User: What surface of the spliceosomal protein Sm D2 does this minibinder cover?

Target: MSLLNKPKTEMTPEELQKREEEEFNTGPLSVLTQSVKNNTQVLVNCRNNKKLLGRVKAFDRHCNMVLENVKEMWTEVPKSGKGKKKSKPVNKDRYISKMFLRGDSVIVVLRNPLITGK

Starting binder: ELLRLILEPNKEDKIADMSILDRDDKTDEDDLNAIKEVFQFLLDEGFKIKIKGAEDGAGELKDILEYLKNR

Co-folded model of the target and the binder:
Amino acid sequence: MSLLNKPKTEMTPEELQKREEEEFNTGPLSVLTQSVKNNTQVLVNCRNNKKLLGRVKAFDRHCNMVLENVKEMWTEVPKSGKGKKKSKPVNKDRYISKMFLRGDSVIVVLRNPLITGK
Amino acid sequence: ELLRLILEPNKEDKIADMSILDRDDKTDEDDLNAIKEVFQFLLDEGFKIKIKGAEDGAGELKDILEYLKNR
């Protein structure tokens, strides 16, 4: 029972600031807060069929993120002219030193990805 | 608003806590399949996924997917 249960229209500016702090420290976004504080990596599955492995430098409540030391990964299936031939996927990646990620592209954030084999 | 999940795998107890950031009215079947891929990967690595609101145990893949389909 916290400020998260109170309508924002009834809050003073101090209560709004306190609500934001509570949201980032105790809510689901606390994972991103801890990632920023501890400089740990996250794996982000994006709607553009790409995965981003990087460190979160900053984020907001909408999952907009500034990521650093990013390994962007995706899989391509080569287009042959043969409709019945099975084409094996090809893994691609590239390095991005710093990027902005729109929150509306985020599907899943996986903290501490060393266990994922990426 | 878009469905967004945060997964926190803990290597010591092999439990991945799952938090749901937003209820999503625009998640399509392709997005759900991408989510299944991550779940299946964690389960294949030996993790159990604990859903917010579940009892003491981690859910099985079928329970997790059923929850997401019926939300």
């Amino acid at each position: 029972m916290s400020l998260l249960n109170k309508p924002k229209t009834e809050m003073t500016p101090e209560e709004l600031q306190k609500r934001e702090e509570e949201e980032f420290n105790t809510g689901p976004l606390s994972v991103l807060t801890q990632s920023v504080k501890n400089n740990t990596q996250v794996l982000v599955n994006c709607r553009n069929n790409k995965k981003l492995l990087g460190r979160v430098k900053a984020f907001d409540r909408h999952c907009n993120m500034v990521l650093e030391n990013v390994k962007e990964m995706w899989t391509e299936v080569p287009k042959s002219g043969k409709g019945k031939k099975k084409s094996k996927p090809v893994n691609k990646d590239r390095y991005i030193s710093k990027m902005f990620l729109r929150g509306d592209s985020v599907i899943v954030v996986l903290r501490n990805p060393l266990i994922t084999g990426k | 608003e878009l469905l967004r999940l945060i997964l926190e795998p803990n290597k010591e107890d092999k439990i991945a806590d799952m938090s749901i950031l937003d209820r999503d009215d625009k998640t399509d079947e392709d997005d759900l399949n991408a989510i299944k891929e991550v779940f299946q990967f964690l389960l294949d690595e030996g993790f159990k996924i604990k859903i917010k609101g579940a009892e003491d145990g981690a859910g099985e893949l079928k329970d997790i997917l059923e929850y997401l389909k019926n939300r």

Reply: It covers the target strand from Ile107 to Arg111, the tail beyond it, a helical patch around Pro28 and Val31, and loops bearing Arg47 and His62. All structures and outcomes here are computed predictions, plausible but untested.

User: Binder Pro9 rests on target Leu110 and Ile115, and binder Ala34 on target Ile107. Would the P9D, A34S mutant bind better or worse?

Reply: Worse, it is predicted, with no reliable pose. Both mutations put polar groups against hydrophobic partners, a plausible cost, though their effects can't be separated.

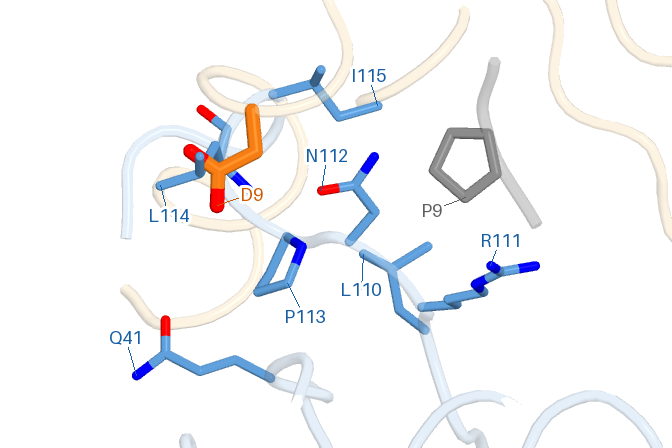
P9D near target Leu110 and Ile115, with the old side chain gray, the new one orange and target residues blue. Throughout, dashed lines are the polar contacts of just the one model drawn; some don't hold up in repeat predictions, and the text doesn't count them.

User: Binder Lys11 touches target Ile115. Gain, loss or no change from K11M?

Reply: No predicted change. Methionine keeps that contact and reaches target Thr116, so the charge seems dispensable.

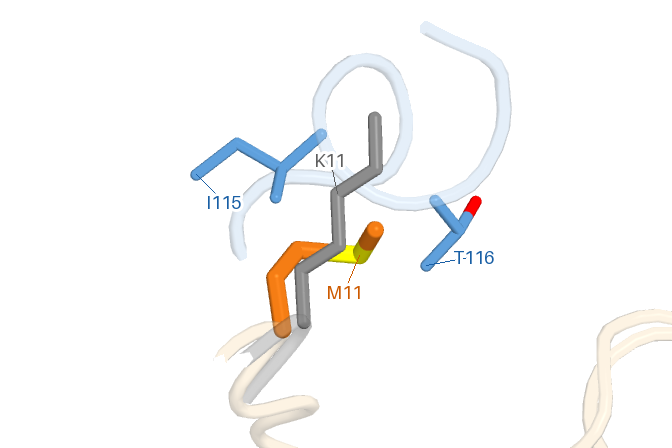
K11M beside target Ile115 and Thr116.

User: Binder Arg4 hydrogen-bonds to the target backbone at His62 and Gly103, and binder Asp31 forms a salt bridge with target Arg47. Good or bad: R4M with D31E?

Reply: Neither, as modelled. Met4 loses those bonds but still lies against target Cys63 and Val106, while Glu31 keeps the bridge. Binder Arg23 now bonds to target His62, perhaps compensating.

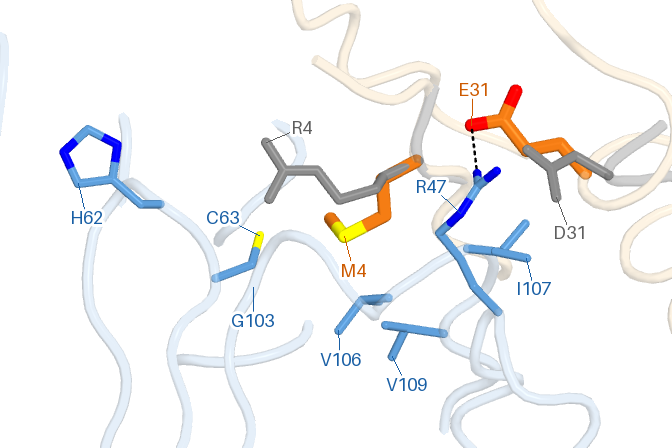
R4M and D31E with target Arg47, His62, Cys63 and Gly103.

User: Binder Leu42 leans on target Leu110. Is L42E, with D31P replacing that bridging aspartate, better or worse?

Reply: About the same predicted binding. Glu42 touches target Leu43 and Leu110, and Pro31 meets target Ile107. Binder Asp28 and Asp30 take over pairing with target Arg47, which may cover the loss. The starting design remains the baseline.

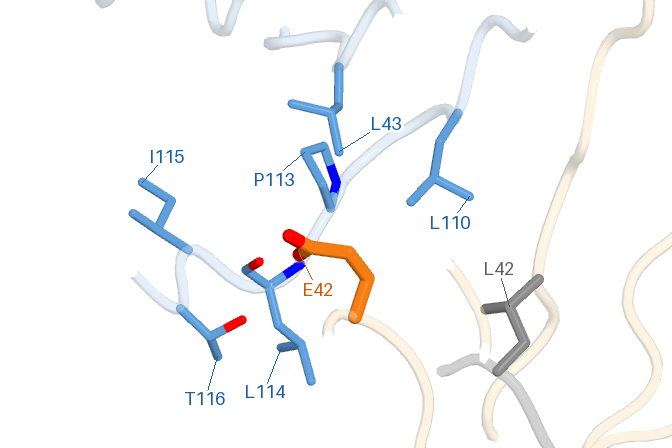
L42E near target Leu43 and Leu110, with the old binder laid onto the new pose.

User: Binder Glu8 lies against target Val31. Gain or loss from E8D?

Reply: A predicted loss, and the binder's placement becomes uncertain. The charge is unchanged, so the shorter reach or aspartate's poorer fit to a strand may matter.

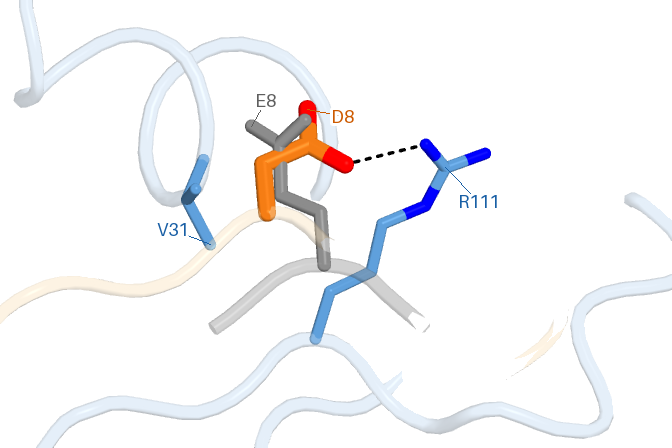
E8D beside target Val31 and Arg111.

User: Binder Glu45 only grazes target Ile115. Good or bad: E45K with L42Y, replacing the leucine on target Leu110?

Reply: Good, by prediction, and this becomes the baseline. Tyr42 touches target Leu110 and Leu114 and hydrogen-bonds to the backbone of Leu114 and Lys118. Binder Lys45, Phe41 and Phe47 also gather around Leu114. The pair seems to secure the target's tail, where tyrosine offers both a hydrophobic ring and a hydroxyl.

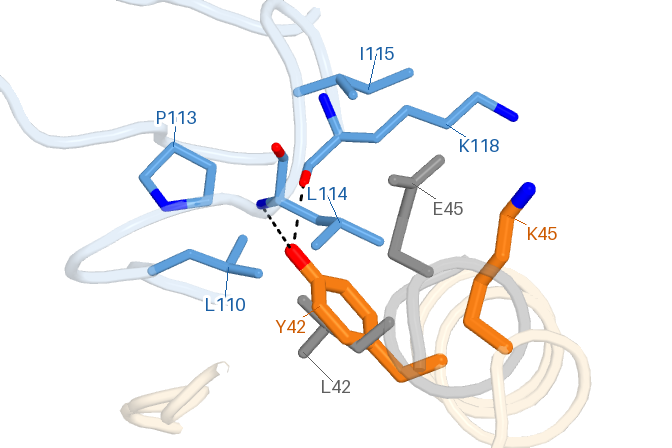
L42Y and E45K with target Leu110, Leu114 and Lys118.

User: Binder Arg4 still bonds to target His62 and Gly103. Would R4H do better or worse than the baseline?

Reply: Worse, in the model. Histidine keeps the Gly103 bond and loses the one to His62. The methionine mutant lost both without penalty, albeit with a second mutation, so that loss is an incomplete explanation.

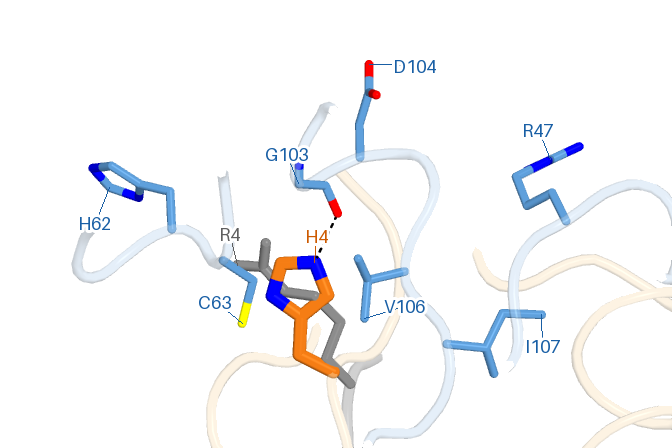
R4H near target His62, Cys63 and Gly103.

User: Binder Pro9 now just brushes target Leu110, Arg111 and Asn112. Gain or loss from P9H?

Reply: A large predicted loss, with no dependable pose. Both mutants lacking this proline fare poorly, suggesting that its compact ring shapes the end of the binder's strand.

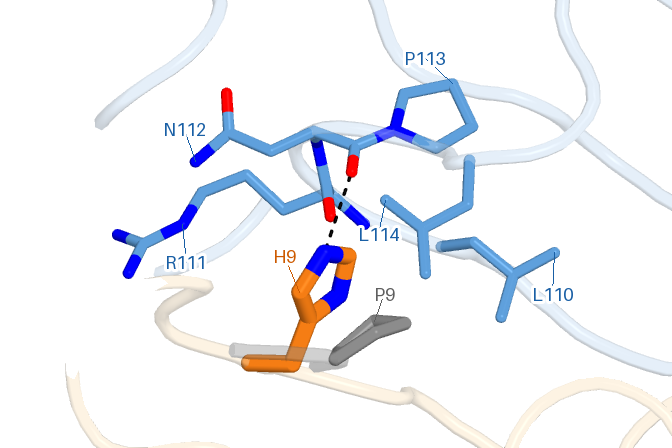
P9H beside target Leu110, Arg111 and Asn112.

User: Binder Phe41 sits against target Leu114, Ile115 and Lys118. Is F41W good or bad?

Reply: Very bad for predicted binding, and no convincing complex emerges. The larger ring may not fit against the tail.

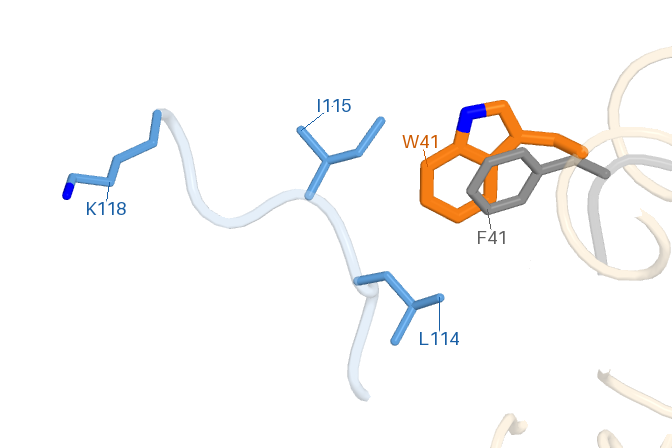
F41W with target Leu114, Ile115 and Lys118.

User: Binder Leu5 pairs its backbone with target Ile107 and Val109, and binder Ile35 touches Ile107. Better or worse with L5M and I35L?

Reply: Far worse, it is predicted, without a trustworthy pose. Both stay hydrophobic, so side-chain shape probably matters here, though either mutation could be responsible.

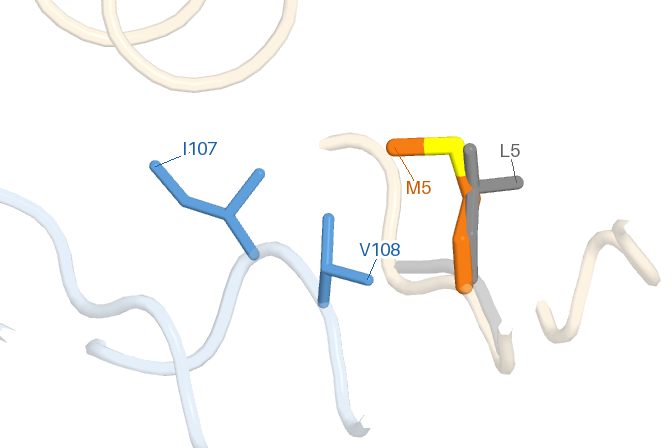
L5M beside target Ile107 and Val108.

User: Binder Lys45 touches target Leu114. Gain or loss from K45V?

Reply: No change is expected, and the baseline stands. Valine keeps the contact, so a positive charge appears unnecessary. That hints that tyrosine drove the earlier gain, although removing glutamate may have helped too.

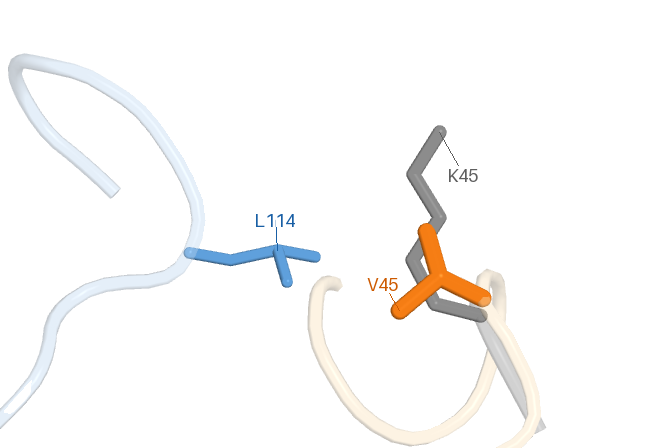
K45V beside target Leu114.

User: Binder Leu3 bonds through its backbone to target Arg47, while binder Glu8 touches target Val31 and now forms a salt bridge with Arg111. Good or bad: L3F with E8D?

Reply: Bad, as computed. Phe3 loses the bond and only skims target Ile107, and binder Ile6 leaves target Val109. Asp8 keeps both partners, so its contacts show no clear cause, though E8D also hurt alone.

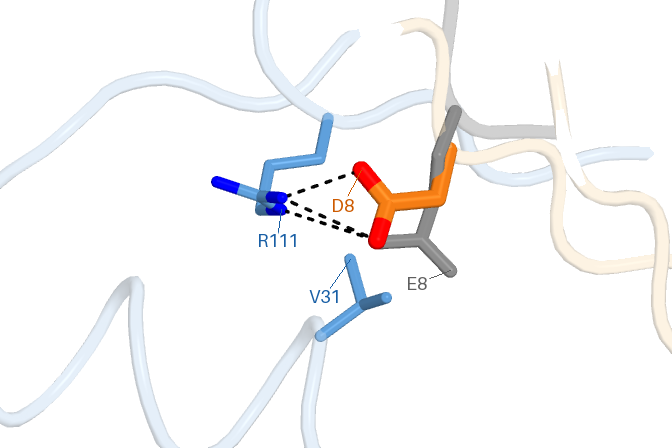
E8D with target Val31 and Arg111.

User: Binder Ala34 touches target Ile107. Better or worse with A34V?

Reply: Better predicted binding, giving a new baseline. Valine stays on Ile107, binder Asp31 joins it there, and binder Val38 meets target Asn45 and Val108. The extra hydrophobic bulk probably seats the helix more snugly.

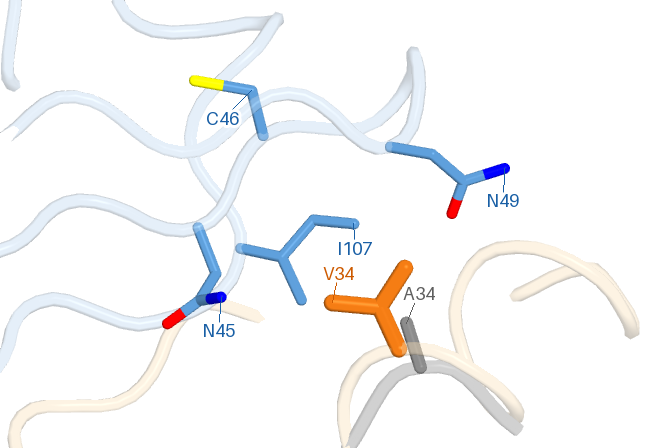
A34V near target Asn45 and Ile107.

User: Binder Glu8 still contacts target Val31 and Arg111. Gain or loss from E8P?

Reply: A large predicted loss, leaving the pose unresolved. Proline removes the charge and the backbone NH, and probably distorts the pairing strand.

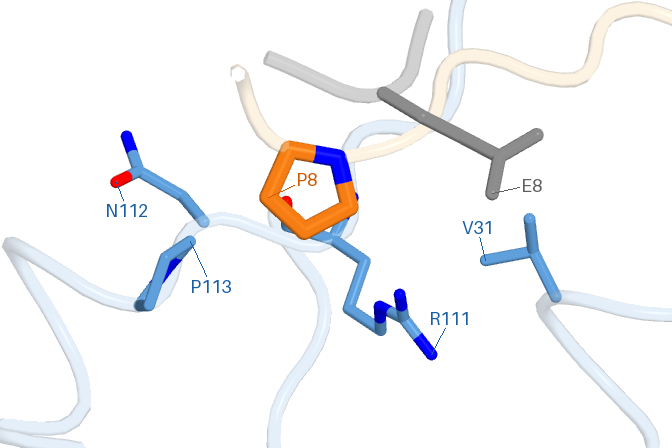
E8P beside target Val31 and Arg111.

User: Binder Glu37 has no lasting contact with the target. Is E37W good or bad?

Reply: Very bad, according to the model. Tryptophan reaches target Lys51, and binder Val38 loses target Asn45. These small shifts don't explain so large a drop.

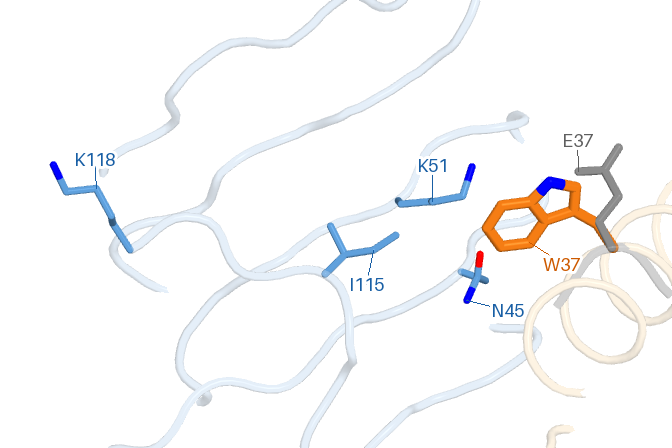
E37W near target Asn45 and Lys51.

User: Binder Ile6 touches target Pro28, Val31 and Val109, and binder Tyr42 holds target Leu110 and Leu114. Better or worse with I6K and Y42L?

Reply: Far worse is the prediction, with no credible pose. Lysine brings charge into a hydrophobic patch, and leucine cannot make tyrosine's hydrogen bond to the tail. Both probably contribute.

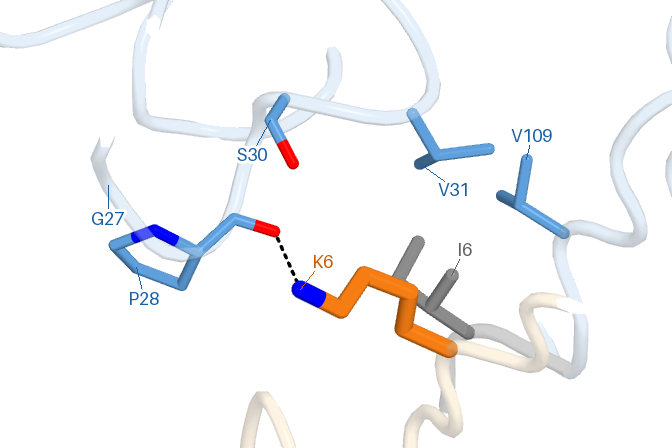
I6K among target Pro28, Val31 and Val109.

User: Gain or loss from E8D with I35L, replacing the binder's contacts to target Val31 and Arg111, and to Ile107, respectively?

Reply: A predicted loss. Asp8 keeps its salt bridge but leaves Val31. Leu35 stays on Ile107, while binder Val38 loses target Asn45 and Val108. E8D's earlier showing makes it a suspect, but I35L isn't cleared.

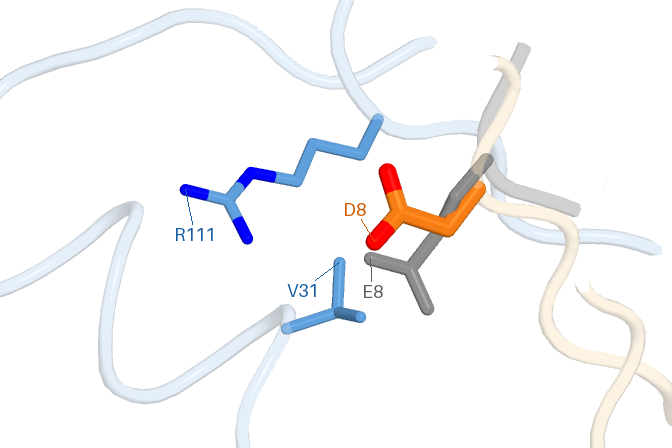
E8D next to target Val31 and Arg111.

User: Binder Arg4 bonds to target His62 and Gly103, binder Ile6 sits on target Pro28, Val31 and Val109, and binder Leu21 on target Pro28 and Leu29. Good or bad: R4Q, I6F and L21R together?

Reply: Good for predicted binding, and all three are kept. Gln4 hydrogen-bonds to the target backbone at Gly103 and Val106. Phe6 keeps isoleucine's partners and adds target Leu29 and Cys63, probably filling the hydrophobic patch more completely. Arg21 retains leucine's contacts and bonds to the backbone of target Arg61. Binder Asp25 and Lys26 also engage target Arg47. No single mutation can take the credit.

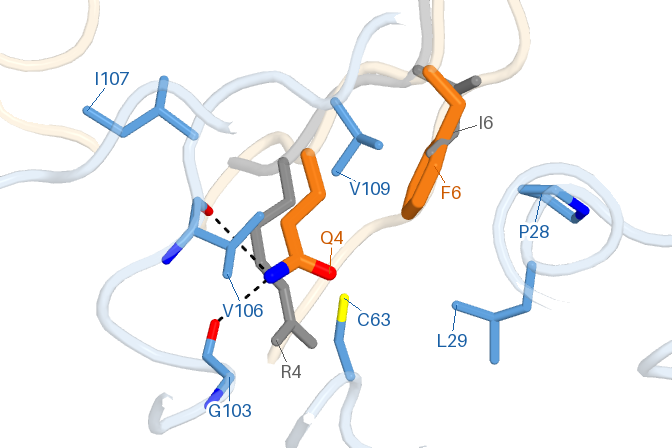
R4Q and I6F with target Pro28, Leu29, Cys63, Gly103 and Val106.

User: Which design is best overall?

Reply: That one, carrying R4Q, I6F, L21R, A34V, L42Y and E45K. It is predicted to bind far better than the starting design.

Final binder: ELLQLFLEPNKEDKIADMSIRDRDDKTDEDDLNVIKEVFQFYLDKGFKIKIKGAEDGAGELKDILEYLKNR

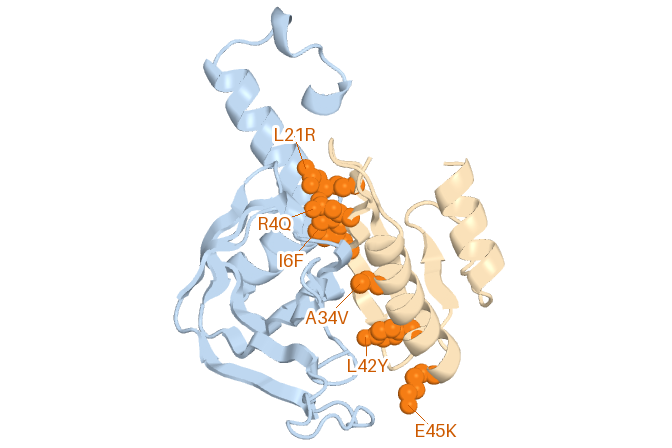
The final complex, with the target pale blue, the binder pale orange and the changed side chains as orange spheres.

User: What does this target want from a binder?

Reply: The predictions favor a strand whose Leu5 and Leu7 pair with the backbone of target Ile107, Val109 and Arg111. Along it, they favor a backbone-bonding side chain at position 4, a large hydrophobe at 6, glutamate at 8 for target Arg111, and proline at 9. Binder Arg21 suits target Pro28 and Leu29 while reaching the nearby backbone.

On the binder's helix, they favor Val34 and Ile35 against target Ile107, with Phe41 and Tyr42 holding the tail around target Leu114. Acidic residues suit target Arg47, though their placement seems flexible, as does the choice at binder positions 11 and 45.

They disfavor histidine at binder position 4, aspartate or proline at 8, replacing Pro9, and tryptophan at 37 or 41. Lysine at 6 and methionine at 5 also look risky, though each appears only alongside another mutation.